Side-chain changes in an antibody Fv modelled against HPr

The target, the phosphocarrier protein HPr from Bacillota: MIQFQVTVMVEGGLHARPAALLVNRAAQSQSKITLNKGDKQADGRSILGIMTLGVSQGDSLTVRVEGSDEEHVAEVIQQMFSHSL

The starting antibody Fv: VH: DVQLQESGPSLVKPSQTLSLTCSVTGDSITSSLWSWIRKFPGNRLEYMGYVLSEENTGYNPSLKSRISITRDTSKNQYYLDLNSVTTEDTATYYCANLVRDYWGQGTLVTVSA VL: DIVLTQSPATLSVTPGNSVSLSCRASQSVLDNLHWYQQKSHESPRLLIKYASERESGIPSRFRGRGRGTRFRLSINSVETEDFGMYFCQQDSELPLTFGGGTKLEIK

Folding the sequences together gives this model.
Amino acid sequence: MIQFQVTVMVEGGLHARPAALLVNRAAQSQSKITLNKGDKQADGRSILGIMTLGVSQGDSLTVRVEGSDEEHVAEVIQQMFSHSL
Amino acid sequence: DVQLQESGPSLVKPSQTLSLTCSVTGDSITSSLWSWIRKFPGNRLEYMGYVLSEENTGYNPSLKSRISITRDTSKNQYYLDLNSVTTEDTATYYCANLVRDYWGQGTLVTVSA
Amino acid sequence: DIVLTQSPATLSVTPGNSVSLSCRASQSVLDNLHWYQQKSHESPRLLIKYASERESGIPSRFRGRGRGTRFRLSINSVETEDFGMYFCQQDSELPLTFGGGTKLEIK
Repeated sequence: MIQFQVTVMVEGGLHARPAALLVNRAAQSQSKITLNKGDKQADGRSILGIMTLGVSQGDSLTVRVEGSDEEHVAEVIQQMFSHSL
Repeated sequence: DVQLQESGPSLVKPSQTLSLTCSVTGDSITSSLWSWIRKFPGNRLEYMGYVLSEENTGYNPSLKSRISITRDTSKNQYYLDLNSVTTEDTATYYCANLVRDYWGQGTLVTVSA
Repeated sequence: DIVLTQSPATLSVTPGNSVSLSCRASQSVLDNLHWYQQKSHESPRLLIKYASERESGIPSRFRGRGRGTRFRLSINSVETEDFGMYFCQQDSELPLTFGGGTKLEIK
């Protein structure tokens, strides 16, 4: 299991389009991806779940990745938040 | 124990605004994203839109600028307003939380002269 | 919008027999495809999430499979309480969309 923090940089936060990008990446992985903002938790496969976190630009999220490809998936997700999210 | 209950008129005239209320008990509406879905005669379902906050709403493009979904956190309620209705808006309307699979019982709204 | 096409529109079956319902998506939804049941005068109920994961409390006779654009819901040994409407629904992108439904009725 790999756990790390990311900062949301996209204007408008994790609204529909950024959430869909994350969902598509999660659906391609062999790992379970979980996002937390404080006490709120979302399944990385759930577009409405991710949006429910209510994340704004500049907010910090905790990402947990657990599975057979967790190291690769964790790296890809960190890059997504660095460049696109 | 979360419950959702739709309320509002069962009959609306063409060109008027259809206004519905969803009352939520057992959870705070500020904790989640809340949706409206409708089912037409003939069993076709349409996702109408959601409200997460006053600044975060989203609507099905098929409804364009006719739809507004708002909330009142002090009453723990959220609302549907659908402008300029026609007979084609006759449907059963559901409030729902699709993340948790919570649905209201549905309310039939007939649009008729 | 992603169009979900369900077939057949109506499926007549004698209790005890098995059935398979189809849902086809106009573009890949990966495994973001869910199945709902709706009986007369009831709200929809989630049966299967993410193509194949049964929701809590759903009998094991319900099985989902598929990925991408083609999905199926199987019901082994249909019981009388299983009759009603079945809808697939995608949440790969907004707006969320539903299939046109399959009515499962007694033969």

The site centred on the target's helical stretch I47, L48, G49, M51 and T52, with R45 in the loop just before it and A16, N24 and A27 on neighbouring helical surface. The binder's VH lay mainly over L48 and M51, while its VL reached from A16 and I47 across to R45 and A27. Residues marked VH or VL are the binder's, numbered sequentially along each chain, and unmarked ones are the target's.

All structures and binding effects here were computed, not measured in a laboratory. Each mutant was made from the working design, the best one so far, and compared with it.

The mutant bearing VH L52G was predicted to engage the target far less tightly than the starting design. The leucine, in CDR-H2, had rested against T52, and with glycine there the complex had no reliable modelled arrangement. Glycine removes the side chain and loosens the backbone, and either could have unsettled the loop.

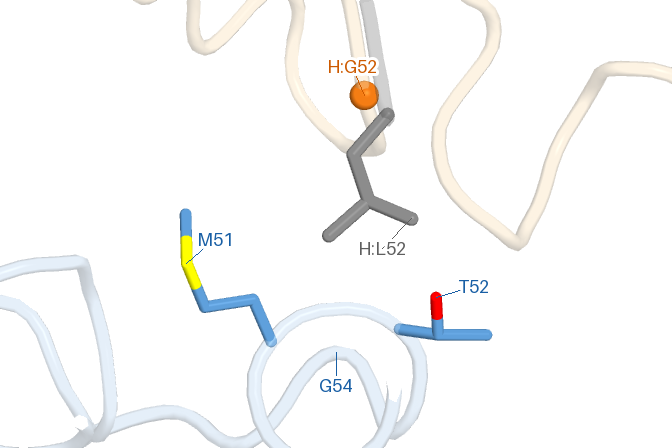
VH L52G near the target's M51, T52 and G54, with the old side chain in gray, the new residue in orange and target residues in blue. In every panel, a dashed line is a polar contact in that particular model; a bond that most other predictions lack is treated as absent in the text.

Following VL L30E, predicted binding was about as strong as before. This CDR-L1 leucine had lain against N24 and A27, and glutamate kept only the contact with A27. Its methylene groups can cover a small alanine, perhaps leaving the charge in water. With no clear gain, the leucine stayed.

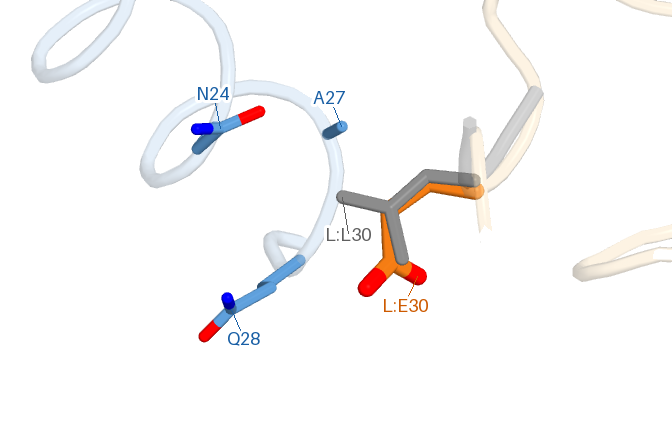
VL L30E beside the target's N24, A27 and Q28.

VH L33Y was predicted to reduce affinity sharply. The leucine, in CDR-H1, had nestled against L48 and M51, two nonpolar side chains at the heart of the site. The tyrosine mutant found no dependable position on the target, suggesting that a rigid ring with a hydroxyl at its tip did not fit the same space.

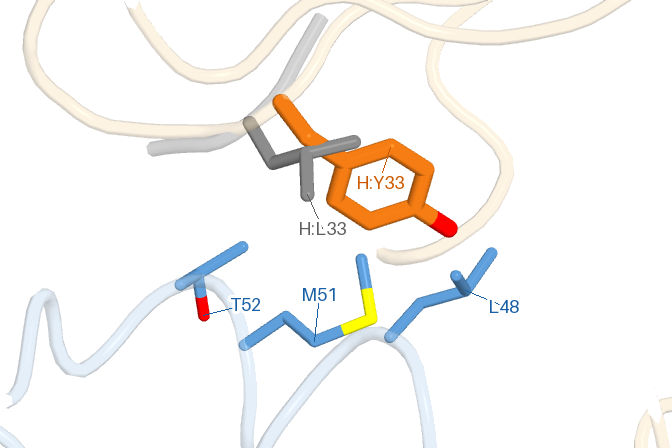
VH L33Y with the target's L48, M51 and T52.

With VH L33Q, modelled binding also worsened greatly, and again no placement of the binder could be trusted. Glutamine is close to leucine in size, so bulk alone seemed an unlikely cause. Against L48 and M51, its amide would probably give up water without finding hydrogen-bonding partners in return.

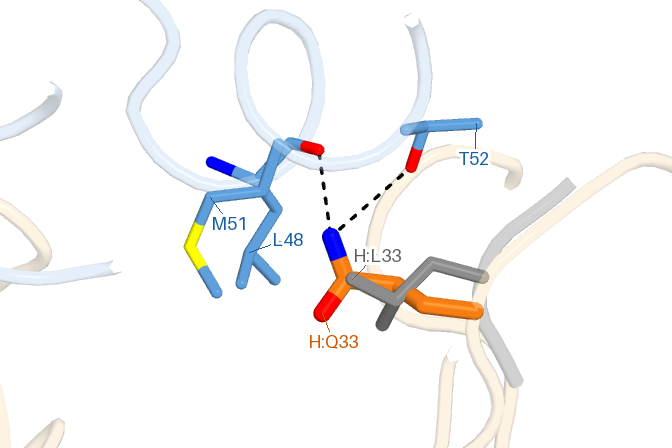
VH L33Q against the target's L48, M51 and T52.

The mutant carrying VL Y50E was expected to hold the target far less tightly than the working design. The CDR-L2 tyrosine had lain against R45, and its replacement left the binding arrangement uncertain. Glutamate might seem a natural partner for arginine, but VL E53 already supplied that salt bridge. The substitution probably traded a useful aromatic surface for surplus negative charge.

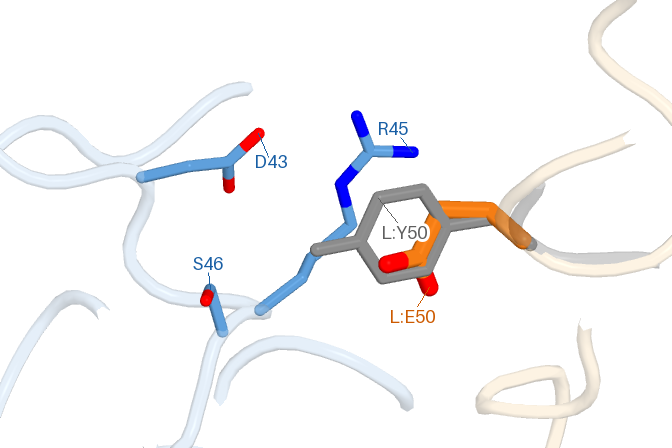
VL Y50E, laid onto the earlier design's pose, with the target's D43, R45 and S46.

After VL L30I, the binder was predicted to bind more strongly. Where leucine had touched N24 and A27, isoleucine touched A27 and Q28. Isoleucine branches closer to the backbone and may have sat more snugly on this helix. Since glutamate had been tolerated, the gain looked more like a matter of shape than a strict need for a nonpolar residue. This mutant became the working design.

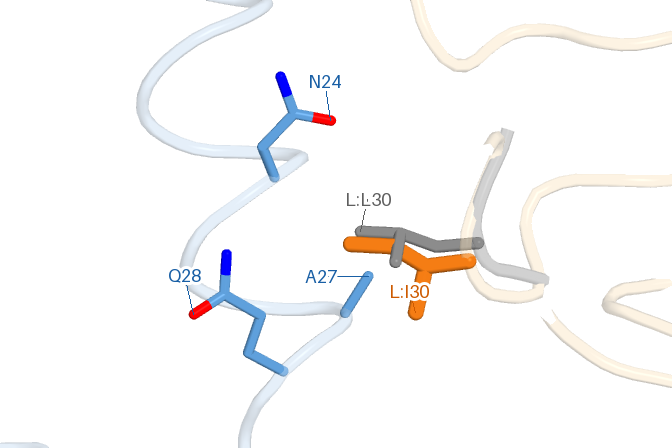
VL L30I alongside the target's N24, A27 and Q28.

VH L33A, compared with the new working design, was predicted to lower affinity by a wide margin. The contacts with L48 and M51 at this position gave way to a hydrogen bond from the alanine's backbone to T52. Elsewhere, VH L52 reached M51 and VL I30 reached N24. These additions apparently could not make up for a methyl group being too short to cover the nonpolar patch.

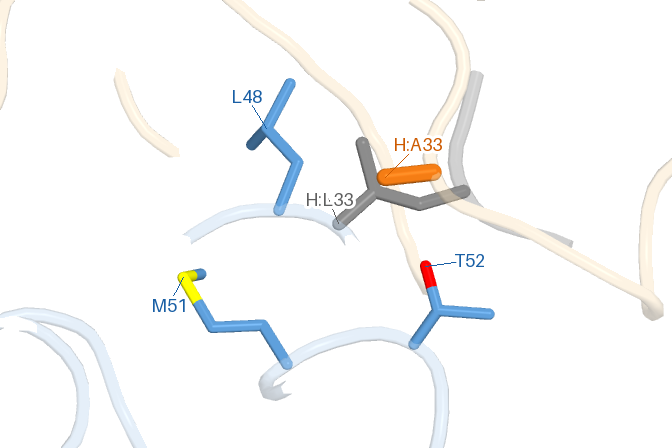
VH L33A facing the target's L48, M51 and T52.

For VL S92L, computed binding improved. The CDR-L3 serine had formed a hydrogen bond with N24, whereas leucine only grazed V23, N24 and A27. Other contacts disappeared too: VH L52 with T52, VL L94 with M51, and the hydrogen bond from the framework residue VL R67 to the backbone of A27. Leucine may have shielded some nonpolar helix surface, but the contacts did not explain the gain. The substitution was carried forward alongside VL L30I.

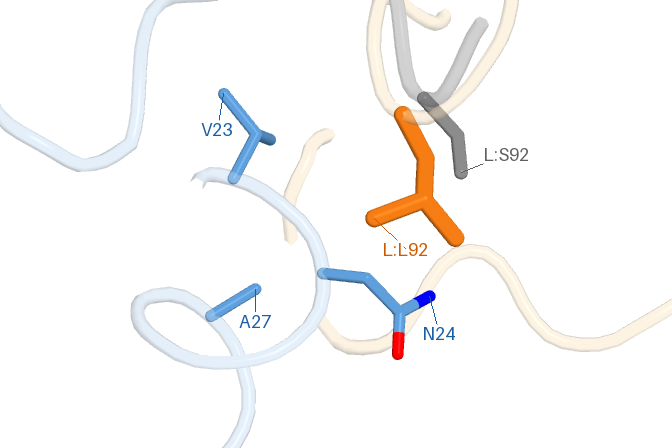
VL S92L next to the target's V23, N24 and A27.

The mutant bearing VL L94R was predicted to engage the target less tightly than this working design. Arginine kept the CDR-L3 leucine's contacts with A16 and I47, while VL I30 picked up Q28 and VL Y50 picked up D43. Lost contacts were therefore not the explanation. One possibility is the cost of holding a charged group beside nonpolar residues without a salt bridge.

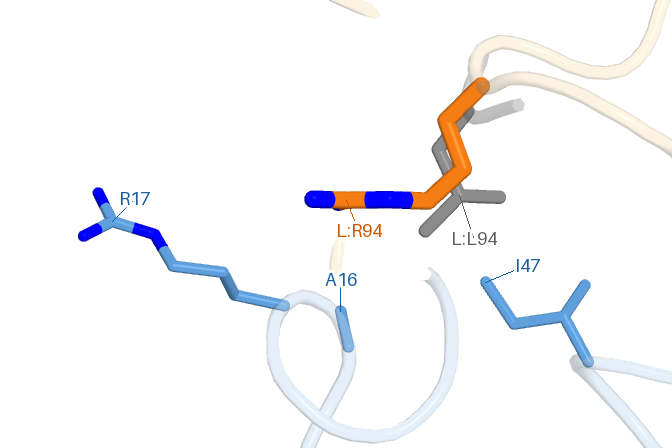
VL L94R with the target's A16, R17 and I47.

Following VL N32S, modelled binding was weaker. The CDR-L1 asparagine had made a hydrogen bond to the backbone of R45, while serine merely brushed A27. VH L52 regained T52 and VL L94 regained M51, without making good the loss. Serine can form hydrogen bonds, but was probably too short to reach this one.

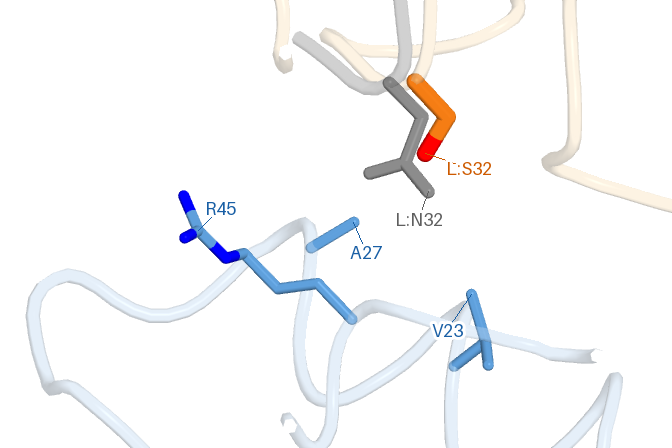
VL N32S near the target's V23, A27 and R45.

VH L33W was predicted to cut affinity severely. In place of leucine's fit against L48 and M51, there was no well-defined complex. Tryptophan is largely nonpolar, so this result, together with the tyrosine mutant, suggested a limit on size and shape as well as on polarity.

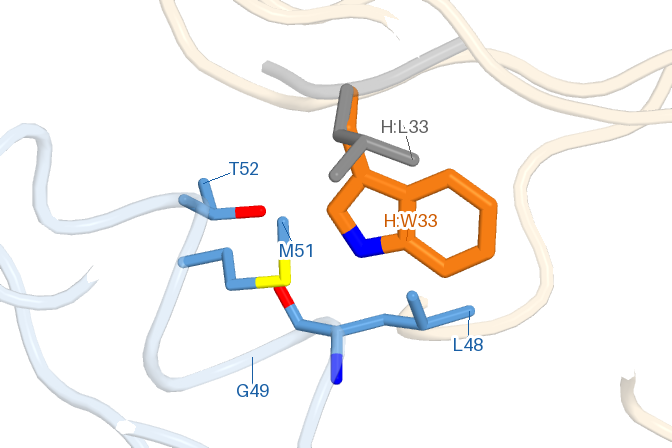
VH L33W among the target's L48, G49, M51 and T52.

With VL N32D, computed binding became much worse. Aspartate lost the hydrogen bond to the backbone of R45 and made only glancing contact with V23, A27 and R45. VL D31 gained a salt bridge to R45, and VL I30 and VL Y50 gained contacts with Q28 and D43, respectively. Aspartate has nearly the shape of asparagine but cannot donate a hydrogen bond when charged. Taken with the serine result, this pointed to a need for a neutral donor of the right length.

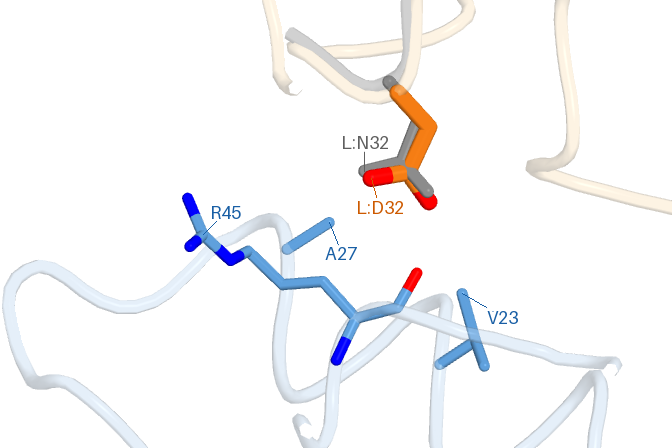
VL N32D beside the target's V23, A27 and R45.

The mutant carrying VH S32P was expected to bind less tightly than the working design. Both serine and proline at this CDR-H1 position only skimmed T52, so the contacts offered no explanation. Proline restricts the backbone and removes its NH group, which might have disturbed the loop right beside VH L33.

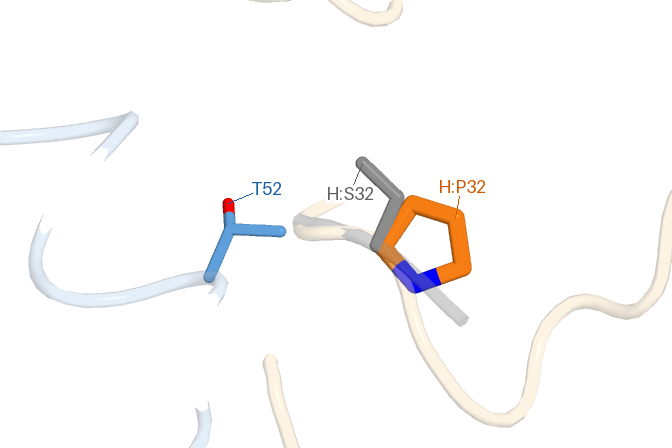
VH S32P near the target's T52.

After VH N56Q, predicted binding was essentially unchanged. The CDR-H2 asparagine had no consistent contact with the target. Glutamine, one methylene longer, just reached G12 and H15, and VL Y50 gained a contact with D43. Such light contact at the rim seemed to add little, and the substitution was not kept.

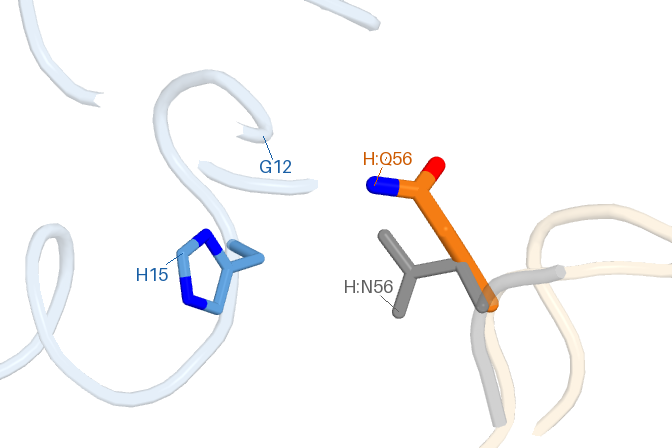
VH N56Q with the target's G12 and H15.

VH L33I was predicted to roughly preserve affinity. Isoleucine lay against L48 and M51 as leucine had, while VH L52 added a contact with M51 and VL I30 one with Q28. Set beside tyrosine, glutamine, alanine and tryptophan, it suggested that this position needed a medium-sized aliphatic side chain, with some freedom in branching. It brought no clear advantage, so the working design kept leucine.

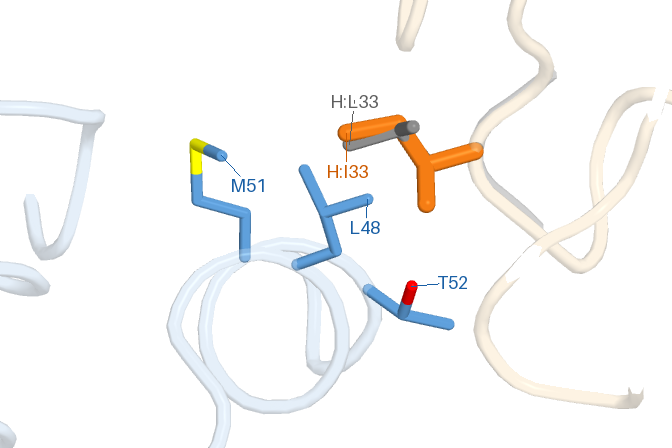
VH L33I against the target's L48, M51 and T52.

The best design overall combined VL L30I and VL S92L with an unchanged VH. It was predicted to bind far better than the starting design, and its interface was modelled with confidence.

The final sequence: VH: DVQLQESGPSLVKPSQTLSLTCSVTGDSITSSLWSWIRKFPGNRLEYMGYVLSEENTGYNPSLKSRISITRDTSKNQYYLDLNSVTTEDTATYYCANLVRDYWGQGTLVTVSA VL: DIVLTQSPATLSVTPGNSVSLSCRASQSVIDNLHWYQQKSHESPRLLIKYASERESGIPSRFRGRGRGTRFRLSINSVETEDFGMYFCQQDLELPLTFGGGTKLEIK

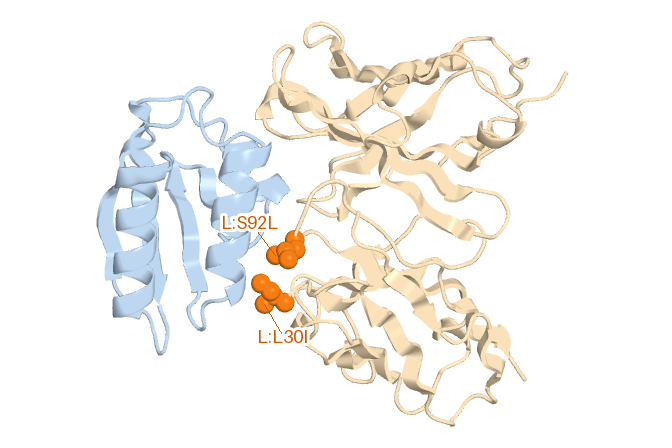
The whole final complex, with the target in pale blue, the binder in pale orange and the side chains that differ from the start as orange spheres.

For this target, the predictions favored a close-fitting nonpolar cover over L48 and M51. At VH 33 that meant leucine or isoleucine, avoiding small, polar or aromatic residues. VH Y50 on M51, and VH L98, VH V99 and VL L96 on L48, completed the cover, though they were never varied. Nearby, leucine was preferred to arginine at VL 94, against A16 and I47.

Around R45, the predictions favored three distinct kinds of chemistry: the neutral amide of VL N32 for the backbone, the ring of VL Y50 lying against the residue, and the salt bridge from VL E53, which was not itself tested. Placing an acid at VL 32 or VL 50 was heavily penalized, despite the arginine's positive charge.

The predicted gains came beside the helix bearing V23 to Q28, from isoleucine at VL 30 and leucine at VL 92. Glycine at VH 52 and proline at VH 32 were best avoided. Throughout, extra contacts at the edges were a poor guide to improvement, and the predictions favored keeping the central packing and the backbone hydrogen bond intact.